Antibody Fv variants against the pre-mRNA-splicing factor ISY1 homolog

Target, ISY1 homolog from Bilateria (possibly a single domain): MPHSQERRPFLASECNELPKAEKWRRQIISEISKKVAQIQNAGLGEFKIRDLNDEINKLLREKGHWEVRIKELGGPDYRVRI

Starting Fv: VH: EVQLQESGPSLVKPSQTLSLTCSVTGDSISRQAWSWIRKFPGNKLEYMGYIDGLGHTYYHPSLKSRISITRDTSKNQHYLQLSSVTTEDTATYYCANLYLDYWGEGTLVTVSA VL: DIVLTQSPATLSVTPGDSVSLSCRASQSVDDDLHWYQQKSHESPRLLIKYASTRMSGIPSRFSGSGSGTDFTLSINSVETEDFGMYFCQQYEETNLTFGGGTKLEIK

Predicted starting complex, target first:
Amino acid sequence: MPHSQERRPFLASECNELPKAEKWRRQIISEISKKVAQIQNAGLGEFKIRDLNDEINKLLREKGHWEVRIKELGGPDYRVRI
Amino acid sequence: EVQLQESGPSLVKPSQTLSLTCSVTGDSISRQAWSWIRKFPGNKLEYMGYIDGLGHTYYHPSLKSRISITRDTSKNQHYLQLSSVTTEDTATYYCANLYLDYWGEGTLVTVSA
Amino acid sequence: DIVLTQSPATLSVTPGDSVSLSCRASQSVDDDLHWYQQKSHESPRLLIKYASTRMSGIPSRFSGSGSGTDFTLSINSVETEDFGMYFCQQYEETNLTFGGGTKLEIK
């Protein structure tokens, strides 16, 4: 992913710029997509698949925190199903 | 549906402060982020800045010394002030949401002696 | 600032032609590149977000492609209602910027 070297804040509440909060949410989505693709590769052992699923679940929780922050800053409510 | 309407004077003298109002209907401005954009003669667009749902502001660096974006949530309005204007500030001014998918109709402001 | 350079500045075509409009960024904007149409006496209208996602209500003859620094808006079989200005806009950093525009006009 060609992108900035800037690191995502650990806490979404530290981000006060709505465009940056949107960028971080999209970065997490990209990270999730990469790990899902890794699980779909043939030849992974059960331990590695379990590790990837754990990482995906952690990223989903973090995405949720960013979605709350985005709404606080005046962005859309991504938690509302369309 | 969300609607935006710019209002303010169409003629401003050099060195004065340009002041515009964006009136928003169909949603509360306190829950969204709102932008100002201008279009110069010759079809050049410039993003001027925004105010977010918590009242934080961003201003384009070239305007930072002269621009102020504020809001009055009780009137559901947000405002642009641009100080020390010159003829180079002649443009059509638009308000929009931060994501630029809802735009006002625009208002032409001419800066002339 | 990230500079967005659009080319050509003017594109003269006959209805029915297919065209491509270029937008080049001075540094990578990943997929945070968006396309707007502005017809005479109208406000800009968002056509494509995130390089390739067509907005609801935008005809399928409009499509976007690219990532990083090179982006293209394609119009397959231009219709008379399509003439006007087209702008790209980047959202990657807090300094939001627009390209200089391409005028699509009837030959």

The site includes helical residues L18, P19, K20, E22, K23, R26, R69, I70, E72 and L73, and loop residues E6, N16, E17, G74, G75 and P76. Antibody residues are marked HC (heavy chain) or LC (light chain) and numbered sequentially along each chain; unmarked residues belong to the target. All structures and binding effects here come from prediction, not measurement. Each variant is compared with the template, the best design up to that point.

For HC A to H at position 33 with LC T to K at position 94, predicted binding to the target is far lower. In the template, HC A33 in CDR-H1 makes a backbone hydrogen bond with G74, and LC T94 in CDR-L3 rests against E17 and K20. The variant cannot be placed reliably. Histidine may crowd the backbone contact, or lysine may repel K20.

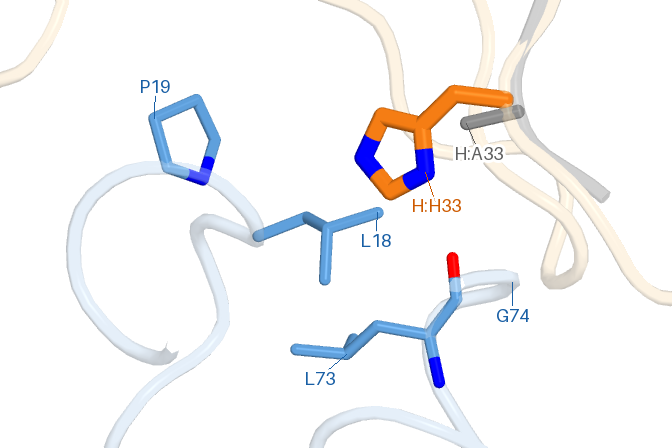
HC A to H at position 33, overlaid on the template pose near L18, P19, L73 and G74, with the old side chain gray, the new one orange and target residues blue. Here and below, any dashes link polar atoms that lie close in one sampled model; some don't hold up in repeat predictions, and the text doesn't count them.

For the LC Y to N variant at position 50, the predicted strength of binding shrinks sharply. This CDR-L2 tyrosine lies against R26, and without it no dependable pose emerges. An aromatic ring offers arginine a broad face that the short asparagine probably cannot replace.

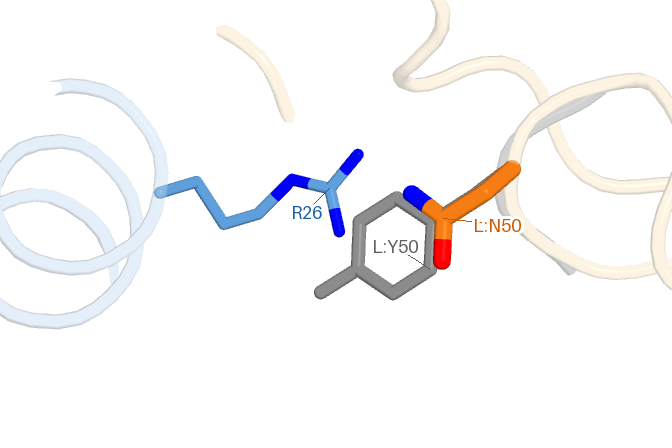
LC Y to N at position 50, overlaid on the template pose beside R26.

Next is HC Y to F at position 50, and the predicted verdict is a greatly impaired binder. HC Y50 in CDR-H2 sits against P19, whereas the variant's placement is uncertain. Only the hydroxyl is removed, which suggests a polar role that the ring contact does not explain.

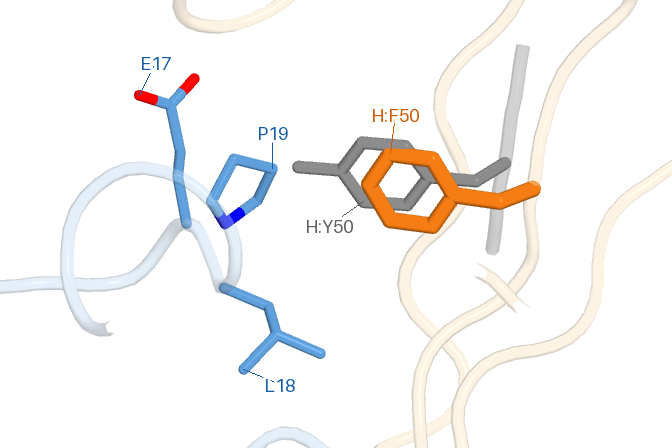
HC Y to F at position 50, with E17, L18 and P19.

Basically, HC D to I at position 52 with LC D to V at position 30 pushes predicted binding far downward. HC D52 in CDR-H2 leans on L73, while LC D30 in CDR-L1 has no lasting target contact. Isoleucine might seem a natural partner for leucine, yet the model finds no convincing complex. Either lost aspartate could be responsible.

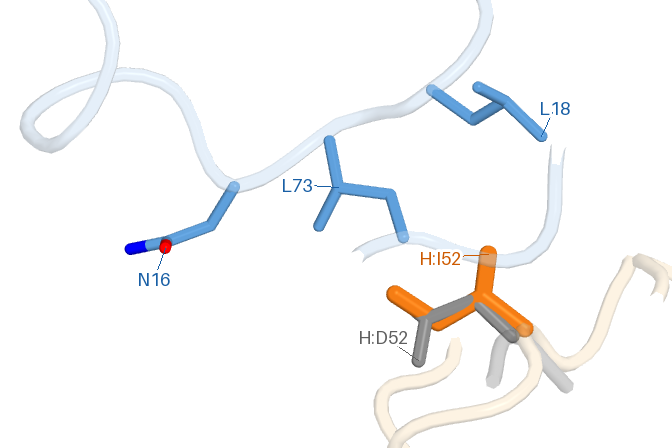
HC D to I at position 52, with N16, L18 and L73.

Versus the template, HC W in place of D at position 52 is predicted to bind much worse. The aspartate's contact with L73 gives way to an unresolved binding mode. The position may need a small polar residue, perhaps to shape CDR-H2, despite its hydrophobic neighbor.

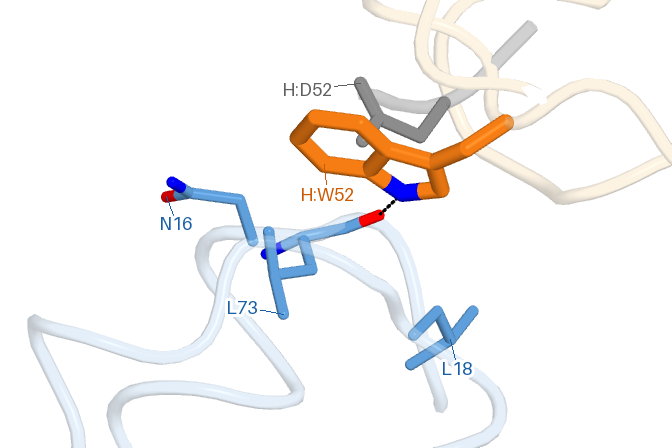
HC D to W at position 52, with N16, L18 and L73.

For LC Y to S at position 91, predicted binding to the target is higher. The CDR-L3 tyrosine presses on P19, whereas serine makes no persistent contact. Losing a contact does not explain a gain, though a smaller residue may let nearby loops settle. This variant becomes the template.

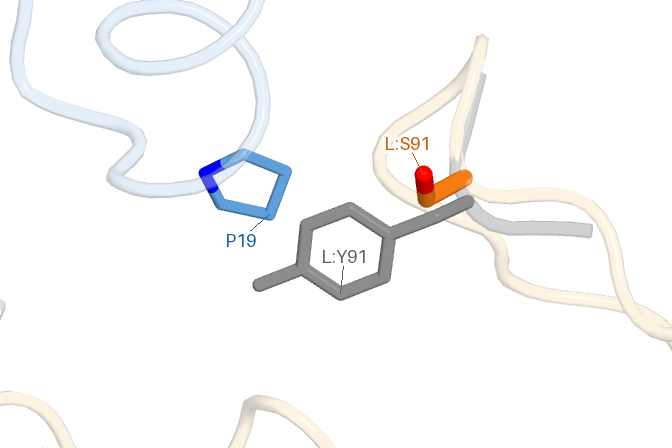
LC Y to S at position 91, beside P19.

For the variant with HC Y to R at position 50 and HC D to M at position 52, the computed strength of binding shrinks steeply. The template's contacts with P19 and L73 give way to an unreliable pose. Long, flexible side chains probably fit poorly here, consistent with the earlier swaps at both positions.

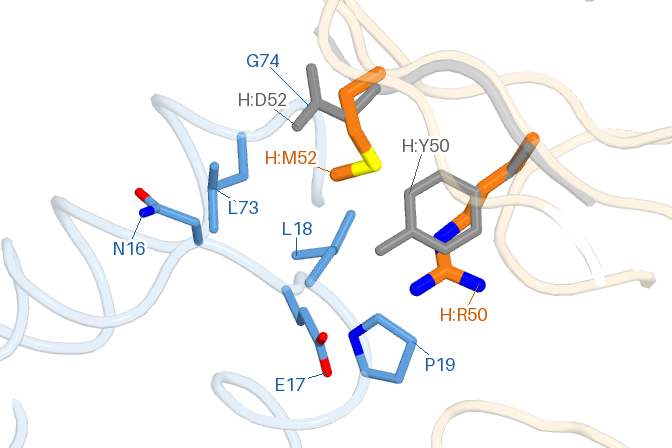
HC Y to R at position 50 and D to M at position 52, overlaid on the template pose near L18, P19 and L73.

The next variant pairs HC L to D at position 54 with LC E to H at position 92, and the predicted verdict is a severely impaired binder. HC L54 in CDR-H2 lies against E72, but aspartate only grazes R69, E72 and L73. LC E92 in CDR-L3 has packing and a salt bridge with K23, which histidine merely brushes. Both the acid placed near E72 and the lost charge pair are plausible costs.

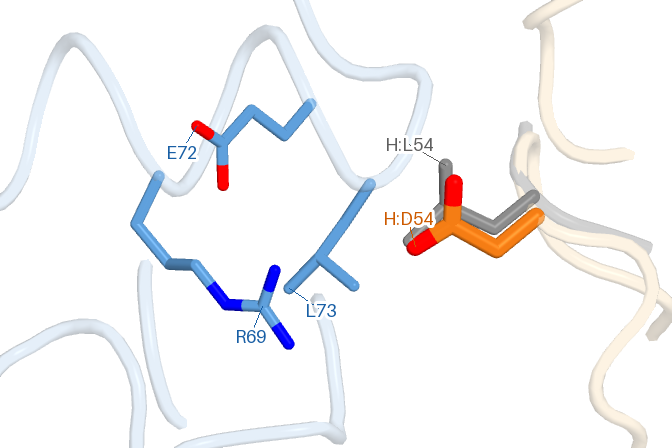
HC L to D at position 54, with R69, E72 and L73.

Basically, HC R to P at position 31 with HC Y to M at position 50 pushes modelled binding a long way downward. HC R31 in CDR-H1 only skims G74 and G75, and HC Y50 meets P19. No trustworthy pose remains. Losing the tyrosine may be enough, although proline could also distort CDR-H1.

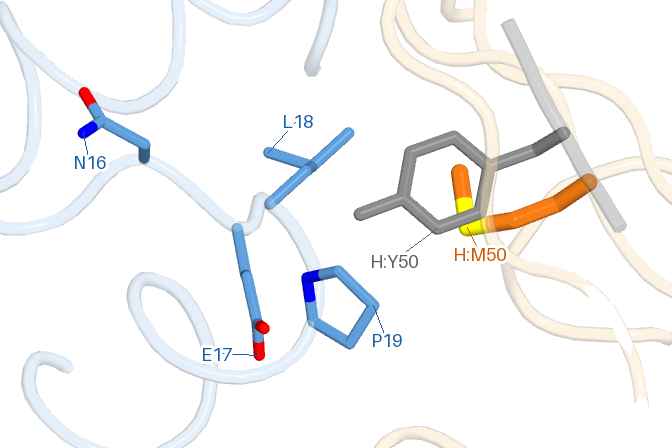
HC Y to M at position 50, with N16, E17, L18 and P19.

Versus the template, HC R to N at position 31 with HC L to Y at position 54 is predicted to bind far worse. The arginine's light touch on G74 and G75 and the leucine's contact with E72 give way to an uncertain placement. Tyrosine may be too bulky beside this helix end, but its effect cannot be separated from the loss of arginine.

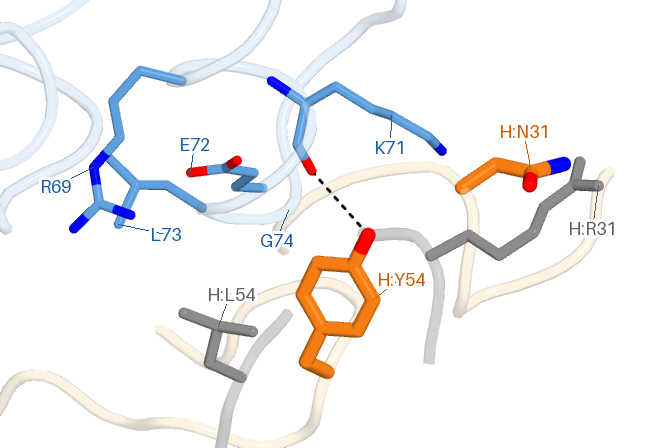
HC L to Y at position 54 and R to N at position 31, with R69, E72, L73 and G74.

For HC R to L at position 31 with HC L to V at position 98, predicted binding to the target is much lower. HC L31 loses the faint contact with G74 and G75. In CDR-H3, HC L98 covers L18 and P19, while the shorter valine reaches only L18. HC Y50 gains a hydrogen bond to the L18 backbone, which apparently does not compensate.

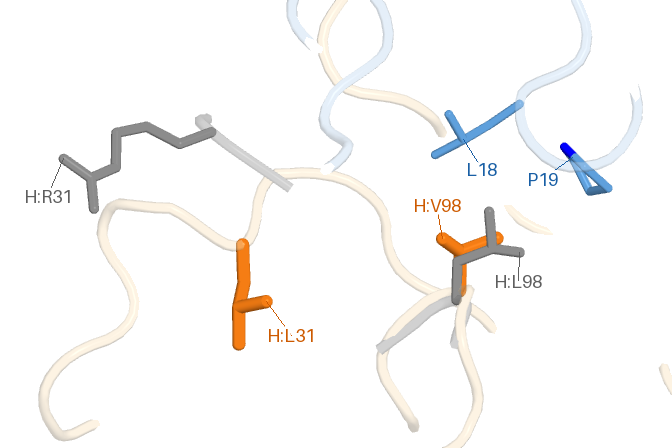
HC L to V at position 98 and R to L at position 31, with L18 and P19.

For the variant with HC G to A at position 53 and LC E to N at position 93, the predicted strength of binding grows. Alanine in CDR-H2 keeps the glycine's backbone hydrogen bond with L73 and adds packing against that leucine. In CDR-L3, asparagine lightly touches P19 and K20, where glutamate has no stable contact. LC E92 stops packing against K23. The added methyl or the removed charge may help, and both swaps enter the template.

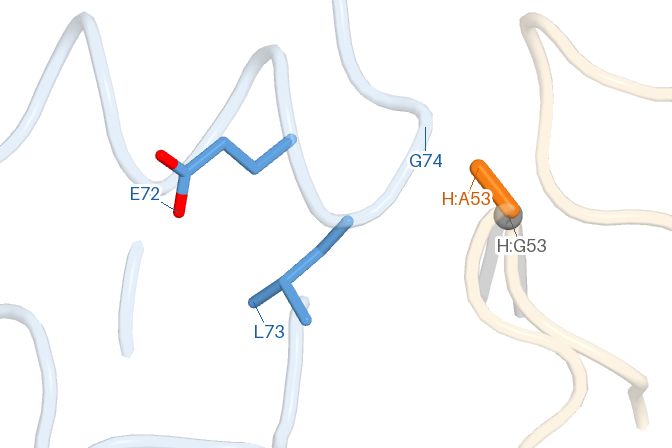
HC G to A at position 53, with E72, L73 and G74.

Next is HC Y to F at position 50 with HC L to T at position 98, and the predicted verdict is a heavily impaired binder. In this template, HC Y50 only grazes E17, L18 and P19, and HC L98 rests on L18. The variant has no well-defined pose. The missing hydroxyl may again matter, and threonine offers L18 less hydrophobic surface.

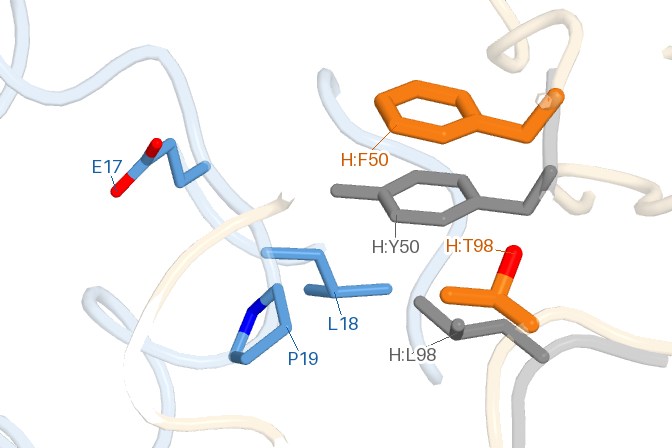
HC Y to F at position 50 and L to T at position 98, with E17, L18 and P19.

Basically, HC L to F at position 98 with LC T to S at position 94 pushes predicted binding upward. Phenylalanine spans L18 and P19, where the template's leucine meets only L18. LC T94 lies against E17 and P19; serine leaves P19 but stays against E17 and adds hydrogen bonds to it, including through the backbone. HC L54 loses contact with L73. Wider hydrophobic cover and better polar pairing may both contribute, and the pair joins the template.

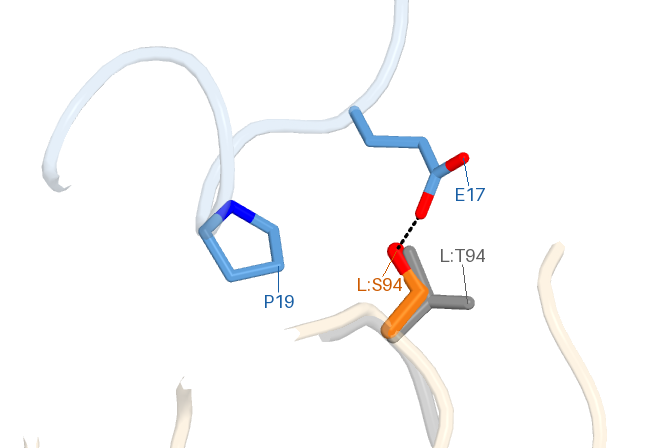
LC T to S at position 94, with E17 and P19.

Versus the template, LC N to T at position 93 is predicted to bind worse. Asparagine brushes E17, P19 and K20, and threonine only P19. LC E92 loses its salt bridge with K20, and LC S94 its backbone hydrogen bond to E17. These losses seem to outweigh new packing of HC L54 on L73, HC H56 on N16 and LC E92 on K23, plus relief of the like-charge approach between LC E92 and E6. Asparagine may help position its CDR-L3 neighbors.

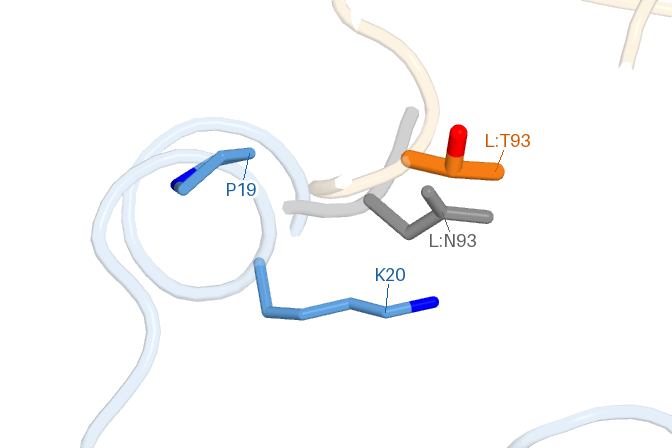
LC N to T at position 93, with P19 and K20.

For HC A to V at position 53 with LC D to P at position 30, predicted binding to the target is far lower. Valine keeps the hydrogen bond and packing with L73 and also reaches G74, while proline loses the aspartate's slight contact with K23. HC L54 gains packing on L73, and LC E92 on K23. The contacts do not explain the drop; strain in either loop is possible.

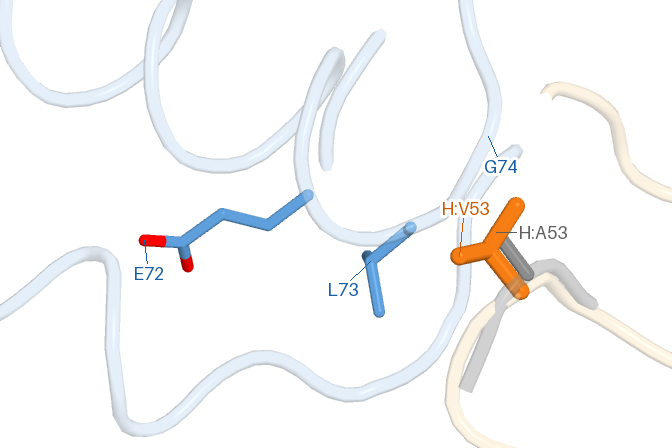
HC A to V at position 53, with E72, L73 and G74.

The best design carries HC G to A at position 53 and L to F at 98, with LC Y to S at 91, E to N at 93 and T to S at 94. It is predicted to bind far better than the start, with a confidently modelled interface.

Final Fv: VH: EVQLQESGPSLVKPSQTLSLTCSVTGDSISRQAWSWIRKFPGNKLEYMGYIDALGHTYYHPSLKSRISITRDTSKNQHYLQLSSVTTEDTATYYCANFYLDYWGEGTLVTVSA VL: DIVLTQSPATLSVTPGDSVSLSCRASQSVDDDLHWYQQKSHESPRLLIKYASTRMSGIPSRFSGSGSGTDFTLSINSVETEDFGMYFCQQSENSNLTFGGGTKLEIK

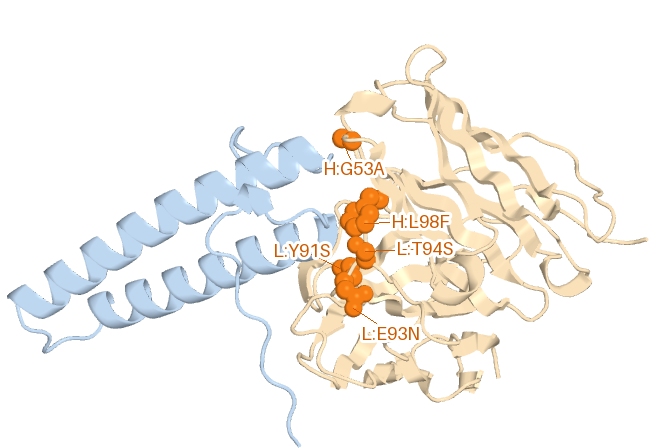
The whole final complex, with the target pale blue, the binder pale orange and side chains that differ from the start as orange spheres.

The predictions favor aromatic cover over L18 and P19, supplied by HC F98, with HC Y99 lying against L18, G75 and P76 and hydrogen bonding to E22. At L73 and G74, they favor backbone hydrogen bonds from small residues, HC A53 and A33, with HC D52 alongside. The basic face takes acids and a ring: LC E92 pairs with K20 and K23, while LC D31 and Y50 meet R26. Around N16 and E17, the favored partners are hydrogen bonders, HC Y58 and LC S94, supported by LC N93 and a small residue at LC 91.

The predictions argue most directly against replacing HC Y50, even with phenylalanine, losing the ring at LC 50, or putting bulk at HC 52. Smaller residues at HC 98, larger ones at HC 33 or beyond alanine at HC 53, and changes to HC R31, HC L54, LC D30 or LC E92 also fare poorly, though only in paired swaps that leave the cause open.